Edits to an antibody Fv against UPF0435 protein SAOUHSC_02093

The target was UPF0435 protein SAOUHSC_02093 from Staphylococcus aureus.

Target sequence: MAMTNEEKVLAIREKLNIVNQGLLDPEKYKNANEEELTDIYDFVQSRERLSPSEVTAIADALGQLRHE

Starting Fv, with the heavy chain (HC) and light chain (LC) each numbered sequentially: VH: QVQLVQSGAEVKKPGASVKVSCKAFGYTFTTAFLHWVRQAPGQGLEWVGWILHGKVFKNYAQKFQGRVTMTRDTSISTAYMELSRLRSDDTAVYYCARDSVRTPDKFIWGQGTMVTVSS VL: DIQMTQSPSSVSASVGDRVTIACRASESVGNYLNWYQQRPGKAPQLLIYAASNLESGVPSRFSGSGSGTDFTLTINSLQPEDFATYYCQQTVTVPLTFGGGTKLEIK

A model of the two together, with the target as the first chain:
């Protein structure tokens, strides 16, 4: 089963409980590197709890993958 | 049985570099932040920085910026901390620590690596 | 950086006593506060995460309370193995700063 980049971003955004909808816009990841995005997705889905500092670090990593 | 095993003690002169290793045993070396924390003799704990699995994403405490590099080699379940331009006040025990794979709130610490910097 | 201040810096107590250790943050950390125990010559061990949750395998005589800036670790009915140094740590923002420690000594 193959999730799209957008679907992975939506799942990450939901799990991280990010209320600023513009911060992780799924459309910005359509052309992002799939392998790198999947690595972040797998990490986020494996954790039951993340601290605010961990969430910030993950969001920064995703910001580096964003594609206009 | 989950265990972090660190490399042995080091004695260095000022200006040199040290590279401390941290190898994971008894579980898949996967997703978690790996922290480095140091403790000078007779003093408290000081956070050095962390590195995230999968991507080389790292944060270092400001006082170590420019002198510390943290890396991972997932193929051998090993993380590294390298500290350059050593000074005598870098003398400390250096610990690696991480969450467990399935229990993110359970921290597991390495045994520590003593680094002594002296003339 | 968020400064974490522990008090007292040391305390002398007897087996069976109740001991309370305080930790204050220079700004709100919500409930993102860990407590660690460190025995002499050993690595620290996590006791409590998110201010009040006991780590797996930690005896119920340990408890944590507080939120925002003021936190307390309480040890009920001290045992010989509890004589150690205790540290708080905030996990809200990097650097993930520790308190200065509280050394618990046998009277």
């Amino acid at each position: 089963m193959a999730m799209t980049n957008e679907e992975k971003v939506l799942a990450i955004r939901e799990k991280l409980n990010i209320v600023n909808q513009g911060l992780l816009d799924p459309e910005k990841y359509k052309n992002a590197n799939e392998e790198e995005l999947t690595d972040i997705y797998d990490f986020v889905q494996s954790r039951e709890r993340l601290s605010p500092s961990e969430v910030t670090a993950i969001a920064d990593a995703l910001g580096q993958l964003r594609h206009e | 049985q989950v265990q972090l095993v660190q490399s042995g003690a080091e004695v260095k002169k000022p200006g040199a570099s040290v590279k401390v290793s941290c190898k994971a045993f008894g579980y898949t070396f996967t997703t978690a932040f790996l922290h480095w924390v140091r403790q000078a003799p007779g003093q408290g704990l000081e956070w050095v920085g962390w590195i995230l699995h999968g991507k080389v994403f790292k944060n270092y405490a400001q006082k170590f910026q420019g002198r510390v590099t943290m890396t991972r080699d997932t193929s051998i379940s090993t993380a590294y901390m390298e500290l350059s331009r050593l000074r005598s006040d870098d003398t400390a025990v250096y610990y690696c620590a991480r969450d467990s794979v399935r229990t993110p709130d359970k921290f597991i610490w390495g045994q520590g690596t003593m680094v002594t910097v002296s003339s | 950086d968020i400064q974490m201040t522990q008090s007292p810096s040391s305390v002398s107590a007897s087996v069976g006593d109740r001991v309370t250790i305080a930790c204050r943050a220079s700004e709100s950390v919500g409930n993102y506060l860990n407590w660690y125990q460190q025995r002499p010559g050993k690595a620290p061990q996590l006791l409590i995460y998110a201010a009040s949750n006991l780590e797996s395998g930690v005896p119920s005589r340990f408890s944590g309370s507080g939120s925002g800036t003021d936190f307390t670790l309480t040890i009920n009915s001290l045992q010989p193995e509890d004589f150690a140094t205790y540290y708080c740590q905030q996990t809200v923002t990097v650097p993930l700063t520790f308190g200065g420690g509280t050394k618990l000594e046998i009277k």

All structures and binding effects described here were computed, and none was measured.

1. The first mutant carried HC Leu52Asn/Phe57Trp in CDR-H2. HC Leu52 had rested against target Phe43, and HC Phe57 against target Ala57 and Ala61. Predicted target engagement was reduced relative to the starting design. The asparagine stayed against target Phe43, and the tryptophan met target Ile40, Phe43, Ile58 and Ala61. A polar amide or a larger ring may have fitted this nonpolar patch poorly.

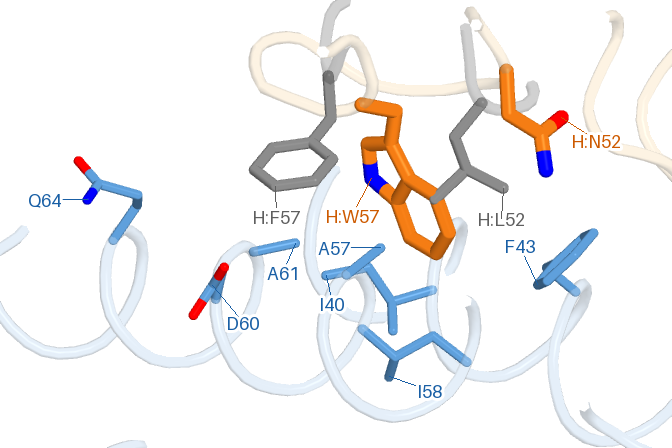
HC Leu52Asn/Phe57Trp near target Ile40, Phe43, Ile58 and Ala61, with old side chains in gray, new ones in orange and target residues in blue. The close-ups each come from a single predicted structure, whose polar contacts are dashed; the text goes by what most predictions agree on, which may be fewer bonds.

2. HC Asp105Asn removed a charge from a CDR-H3 residue that had only grazed target Arg49. The prediction was for essentially unchanged binding, and the starting design was retained. The asparagine made no lasting target contact, and the peripheral charge had probably contributed little.

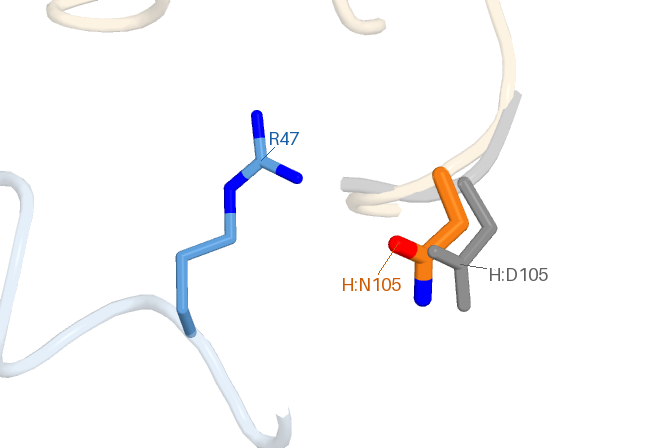
HC Asp105Asn near target Arg47, with the old binder laid onto the new pose.

3. HC Thr31Arg/Phe33Met/Trp50Ile/Asp99Tyr altered all three HC loops. The threonine had brushed target Phe43, and the phenylalanine had contacted target Phe43, Glu54 and Ala57. The tryptophan had covered target Ser53 and Glu54, while the aspartate formed a salt bridge with target Arg47. In the predictions, this mutant ranked below the starting design. The pose shifted, HC Tyr99 hydrogen-bonded to target Ser53, and HC Ile50 scarcely reached target Ala57. Losing the salt bridge and the broad indole surface may have outweighed the new contacts.

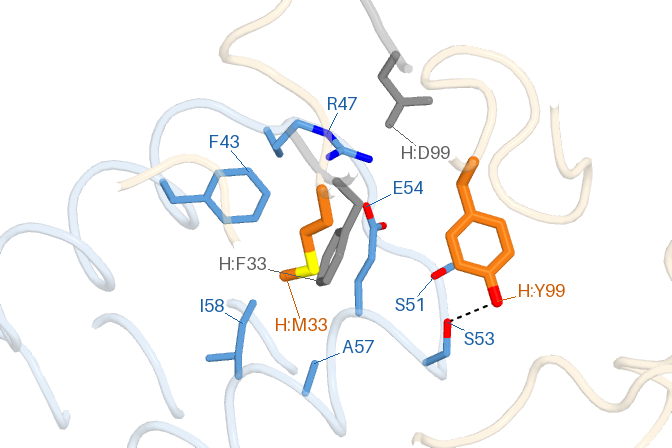
HC Phe33Met/Asp99Tyr with target Phe43, Arg47, Ser53 and Glu54.

4. HC Arg102Lys changed a CDR-H3 residue that had lightly touched target Ser46. Calculations indicated that the edit favored complex formation, and this mutant became the best design so far. The lysine skimmed target Ser46, Arg47, Glu48 and Arg49. The gain belonged to this edit alone, although such faint contacts did not explain it.

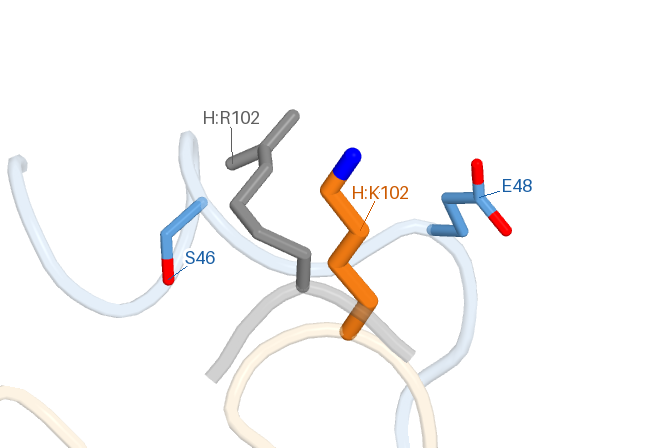
HC Arg102Lys beside target Ser46 and Glu48.

5. HC Lys102Asp was paired with LC Val94Gln. The lysine had skimmed target Ser46 through Arg49, and the valine had grazed target Ser53. Set against the best design so far, the mutant showed inferior predicted binding. HC Asp102 had no stable contact, LC Gln94 remained marginal, and HC Trp50 lost target Ser53 and Glu54. A negative charge near target Glu48 may have been unfavorable, but that edit was not isolated.

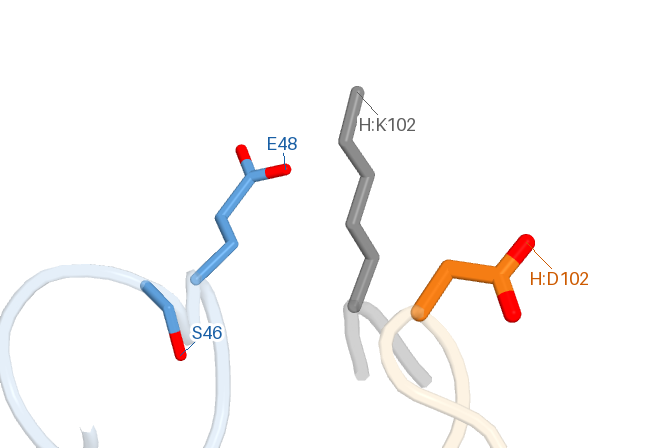
HC Lys102Asp with target Ser46 and Glu48.

6. HC Phe57Leu/Asn59Met/Thr103Trp was combined with LC Val92Thr. In the best design so far, the phenylalanine lay against target Phe43, Ala57, Ile58 and Ala61, the asparagine grazed target Ala57 and Asp60, and the threonine grazed target Arg47. The valine touched target Pro52 and shared a backbone hydrogen bond with target Ser53. The computed verdict was neutral for binding. HC Leu57 contacted target Ile40 and Ala61, HC Trp103 reached target Arg49, and LC Thr92 kept the backbone bond. Gains and losses in packing may have offset each other.

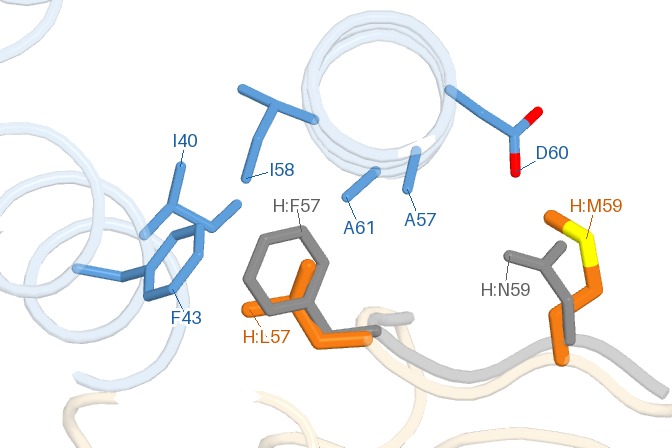
HC Phe57Leu/Asn59Met with target Ile40, Phe43, Ala57, Asp60 and Ala61.

7. HC His53Arg was paired with LC Val94Ser. The CDR-H2 histidine had hydrogen-bonded to target Asp39, and the valine had brushed target Ser53. Modelled target engagement fell relative to the best design so far. The arginine lay against target Asp39 without forming a salt bridge, the serine made no lasting contact, and HC Trp50 lost target Ser53 and Glu54. These uncompensated losses may have caused the decline, which could not be assigned to either edit.

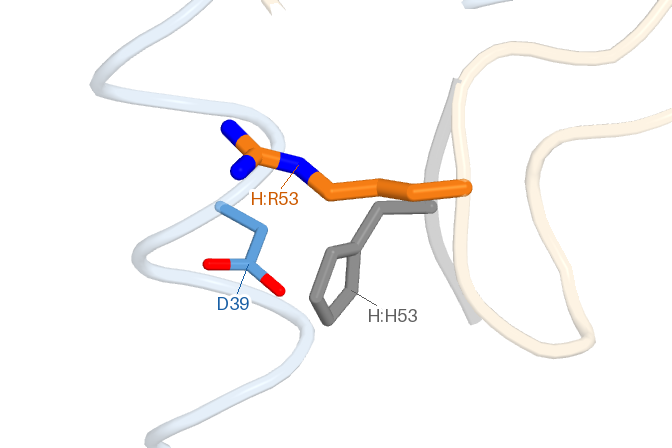
HC His53Arg beside target Asp39.

8. HC Phe33Leu and LC Tyr32Trp changed the first CDR of each chain. The phenylalanine had contacted target Phe43 and Glu54, and the tyrosine target Ser51 and Pro52. This mutant was predicted to rank above the best design so far, and both edits were carried forward. The leucine kept the same partners, while the tryptophan spread along the target loop from Arg49 to Pro52. Either a better fit of the leucine or wider coverage of the loop could have accounted for the gain.

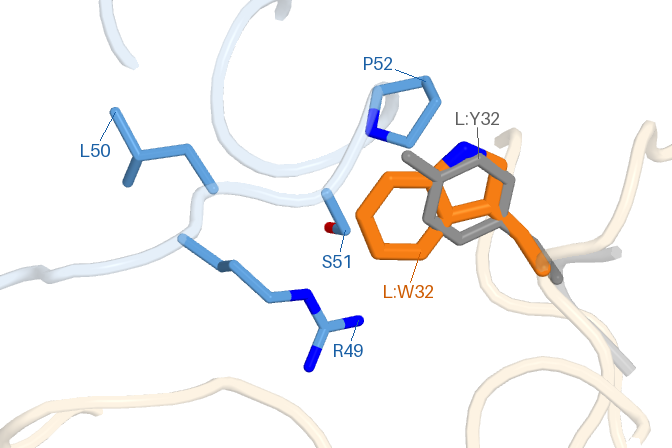
LC Tyr32Trp with target Arg49, Leu50, Ser51 and Pro52.

9. The next mutant carried HC His53Arg/Phe57Leu/Val101Gly/Pro104Gln. The histidine had contacted target Glu35 and Asp39, and the phenylalanine the nonpolar patch around target Ile58. The valine backbone had bonded to target Ser46, and the proline had rested on target Arg47, Arg49 and Ser51. Calculations indicated that the edits were neutral toward complex formation. HC Arg53 formed salt bridges with target Asp39 and Asp42, HC Leu57 held the patch, and HC Gly101 made backbone bonds with target Glu48 and Arg49. HC Gln104 lost contact, and the added polar interactions brought no evident net benefit.

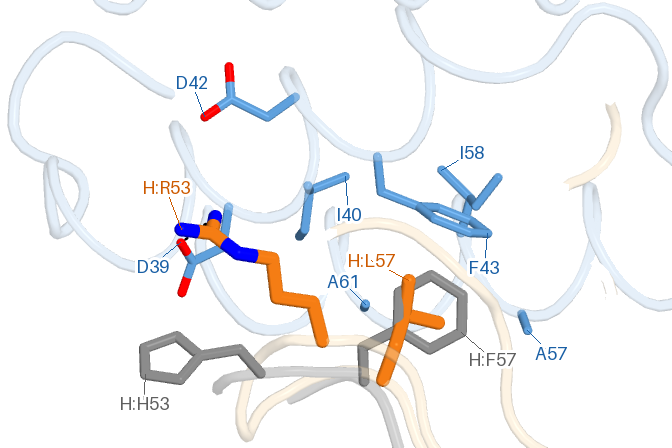
HC His53Arg/Phe57Leu with target Asp39, Asp42, Phe43 and Ile58.

10. HC Pro104Gln alone replaced the proline that had rested on target Arg47, Arg49 and Ser51. Predicted binding was indistinguishable from that of the best design so far. The glutamine had no stable partner, but neighboring HC Thr103 gained a hydrogen bond to target Glu48. CDR-H3 appeared able to compensate by redistributing its contacts.

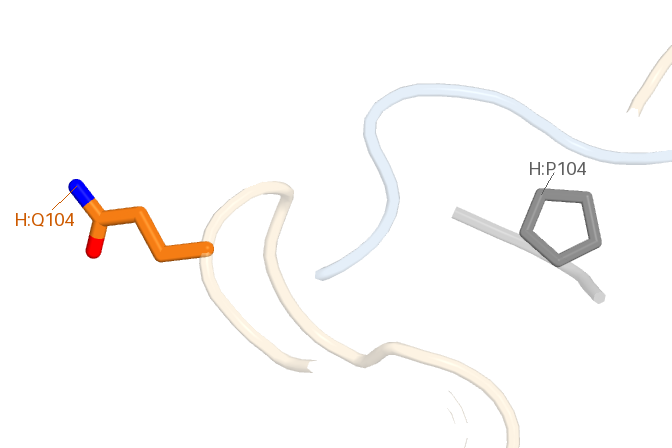
HC Pro104Gln, with the old binder laid onto the new pose and no target residue near enough to be drawn.

11. HC Val101Phe enlarged a CDR-H3 residue whose backbone had hydrogen-bonded to target Ser46. The edit was computed to be neither stabilizing nor destabilizing for binding. That bond disappeared, and the ring only brushed target Ser46 and Arg47, suggesting that it found no pocket to fill.

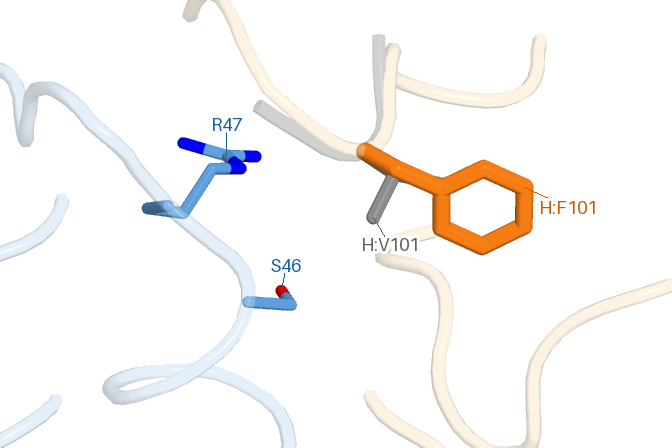
HC Val101Phe beside target Ser46 and Arg47.

12. LC Trp32Tyr restored the original residue where tryptophan had spanned target Arg49 through Pro52. Predicted target engagement was comparable to that of the best design so far, which kept its tryptophan. The tyrosine covered only target Ser51 and Pro52, while LC Tyr49 took up contact with target Arg49. The larger ring therefore seemed dispensable, suggesting that HC Phe33Leu had contributed to the gain in mutant 8.

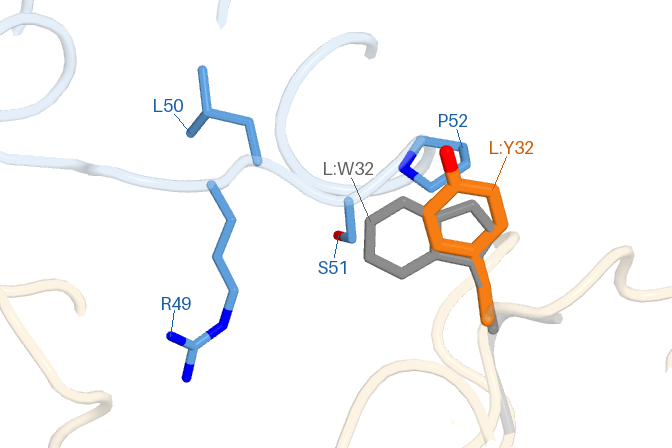
LC Trp32Tyr with target Arg49, Leu50, Ser51 and Pro52.

13. HC Leu52Gly/Phe57Leu/Val101Gly was combined with LC Thr91Val. HC Leu52 and Phe57 had shared the patch around target Phe43, while the backbones of HC Val101 and LC Thr91 had bonded to target Ser46 and Ser53, respectively. Binding was predicted to stay flat. HC Gly52 lost contact, but HC Leu57 still covered target Phe43, Ala57 and Ile58. HC Gly101 and LC Val91 kept backbone bonds to the same partners, which may explain why those side chains were replaceable.

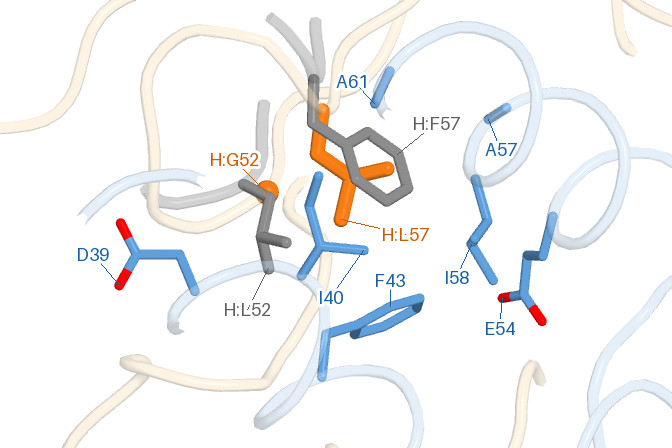
HC Leu52Gly/Phe57Leu with target Phe43, Ala57, Ile58 and Ala61.

14. HC Trp50His/Val56Tyr/Pro104Gln was combined with LC Val92Met. HC Trp50 had covered target Ser53, Glu54 and Ala57, and HC Val56 target Glu36, Ala61, Gln64 and Leu65. HC Pro104 had lain on the target loop, and LC Val92 beside target Pro52 and Ser53. The mutant ranked alongside the best design so far in predicted binding. The histidine was left with little contact, but the tyrosine hydrogen-bonded to target Glu68, and the glutamine to target Arg47 and the loop backbone. These bonds may have compensated for the lost packing.

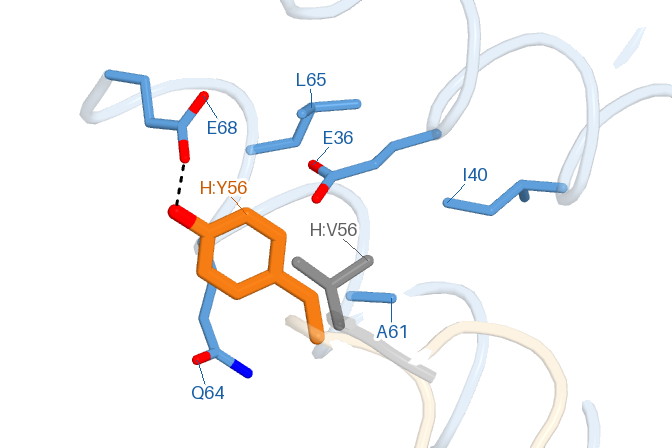
HC Val56Tyr with target Glu36, Ala61, Gln64, Leu65 and Glu68.

15. HC Val56Arg was paired with the framework edit LC Tyr49Val. HC Val56 had sat among target Glu36, Ala61, Gln64 and Leu65, and LC Tyr49 had grazed target Arg49. Calculations indicated no clear effect on complex formation. The arginine formed salt bridges with target Glu36 and Glu68, but the backbone bonds at that position were lost. The cost of stripping water from the charges may also have cancelled their attraction.

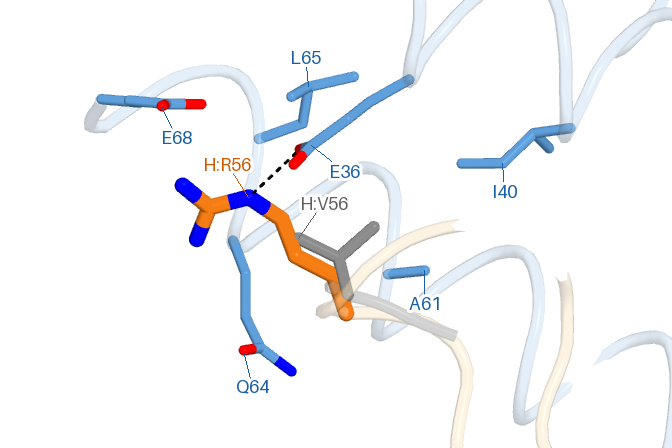
HC Val56Arg with target Glu36, Gln64, Leu65 and Glu68.

16. HC Val56Ile/Phe57Ile/Pro104Gln was combined with LC Trp32Phe. HC Val56 and Phe57 had covered the target helices around Phe43 and Ala61, while HC Pro104 and LC Trp32 had lined the target loop. Against the best design so far, computed binding was inferior. HC Ile57 retained only target Ala61, HC Gln104 made no lasting contact, and LC Phe32 reached only target Ser51 and Pro52. Because HC Pro104Gln alone had been neutral, poorer coverage of the nonpolar patch by the beta-branched HC Ile57 was a plausible, unisolated cause.

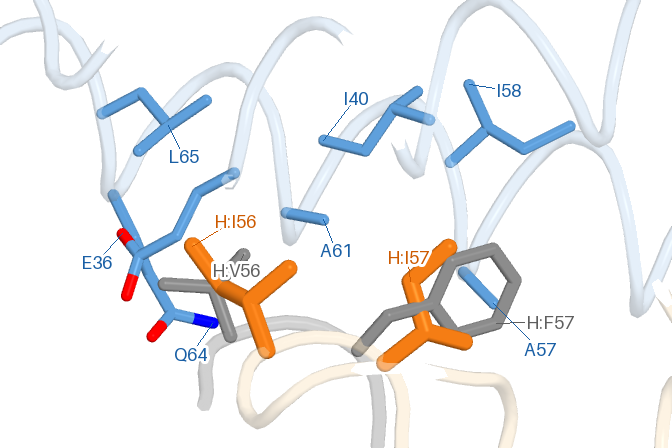
HC Val56Ile/Phe57Ile with target Ile40, Ala57, Ile58, Ala61 and Leu65.

17. HC His53Arg/Gly54Ser/Thr103Ser was combined with LC Val92Tyr. The histidine had bonded to target Asp39, which the glycine grazed. The threonine had brushed target Arg47 and Arg49, and the valine had contacted target Pro52 and Ser53. The modelled verdict was neutral for binding. HC Arg53 formed salt bridges with target Asp39 and Asp42, HC Ser54 bonded to target Glu36, and LC Tyr92 kept the backbone bond to target Ser53. Reduced contact between CDR-H3 and the target loop may have offset the additions.

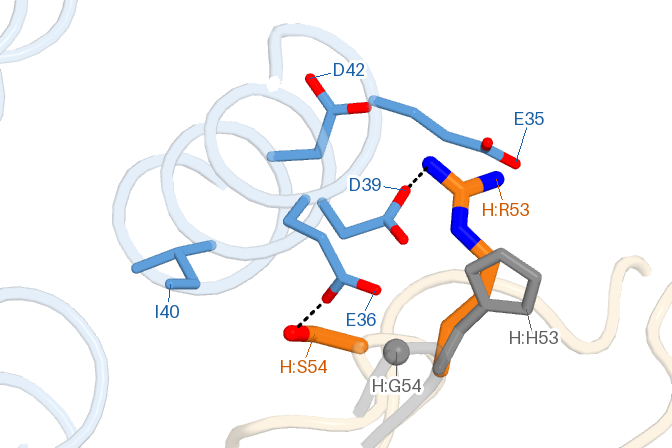
HC His53Arg/Gly54Ser with target Glu36, Asp39 and Asp42.

18. HC Thr31Asn/His53Arg/Val56Leu was combined with LC Asn31Asp. The threonine had touched target Asp42, the histidine target Glu35 and Asp39, and the valine target Glu36, Ala61, Gln64 and Leu65. LC Asn31 had lacked a stable partner. Predicted target engagement improved relative to the best design so far, and all four edits were kept. HC Asn31 bonded to the backbone of target Asp39, and HC Leu56 kept the valine's packing partners. Salt bridges joined HC Arg53 to target Asp39 and LC Asp31 to target Arg49. Matching charges at separate parts of the site may have helped, although no edit was tested alone.

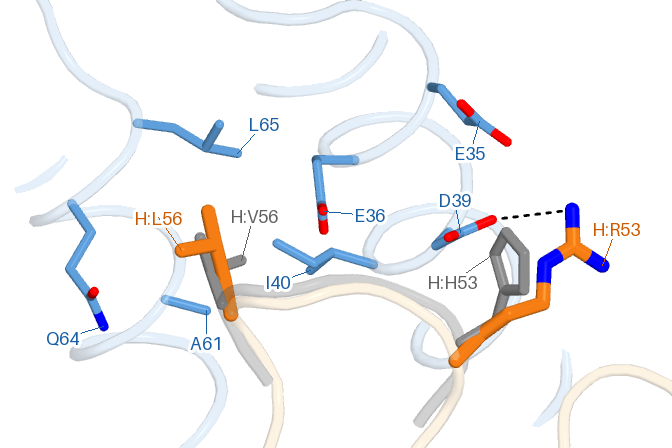
HC His53Arg/Val56Leu with target Glu36, Asp39, Ala61, Gln64 and Leu65.

Mutant 18 was the best design overall and ranked far above the starting design in predicted binding. It carried HC Thr31Asn/Phe33Leu/His53Arg/Val56Leu/Arg102Lys and LC Asn31Asp/Tyr32Trp.

Final sequence: VH: QVQLVQSGAEVKKPGASVKVSCKAFGYTFTNALLHWVRQAPGQGLEWVGWILRGKLFKNYAQKFQGRVTMTRDTSISTAYMELSRLRSDDTAVYYCARDSVKTPDKFIWGQGTMVTVSS VL: DIQMTQSPSSVSASVGDRVTIACRASESVGDWLNWYQQRPGKAPQLLIYAASNLESGVPSRFSGSGSGTDFTLTINSLQPEDFATYYCQQTVTVPLTFGGGTKLEIK

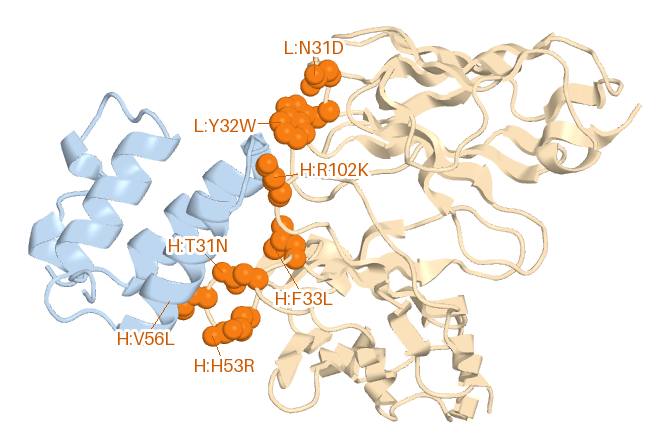
The whole final complex, with the target in pale blue, the binder in pale orange and side chains that differ from the start as orange spheres.

The predictions favored nonpolar coverage of the target helices. HC Leu33, Trp50, Leu52 and Phe57 together covered target Phe43, Ala57 and Ile58, and HC Leu56 extended to target Ala61 and Leu65. Phenylalanine or leucine was accommodated at HC position 57, whereas tryptophan and isoleucine appeared only in combinations that ranked lower.

Along the target loop, the favored design paired HC Asp99 with target Arg47 and LC Asp31 with target Arg49. It also placed an aromatic ring from LC position 32 over target Ser51 and Pro52, where tyrosine served about as well as tryptophan. Lysine was preferred to arginine at HC position 102, beside target Glu48. Backbone bonds from LC positions 91 and 92 held target Ser53 and tolerated several side chains. Target Asp39 was met by polar HC Asn31 and basic HC Arg53, although that arginine also occurred in neutral and poorer mutants.

The predictions argued against an acid at HC position 102 and against removing HC Trp50 and Asp99 together, though both warnings came from combined edits. They also gave little reason to add bulk at HC position 101, or to add polar contacts at the expense of existing packing and backbone bonds.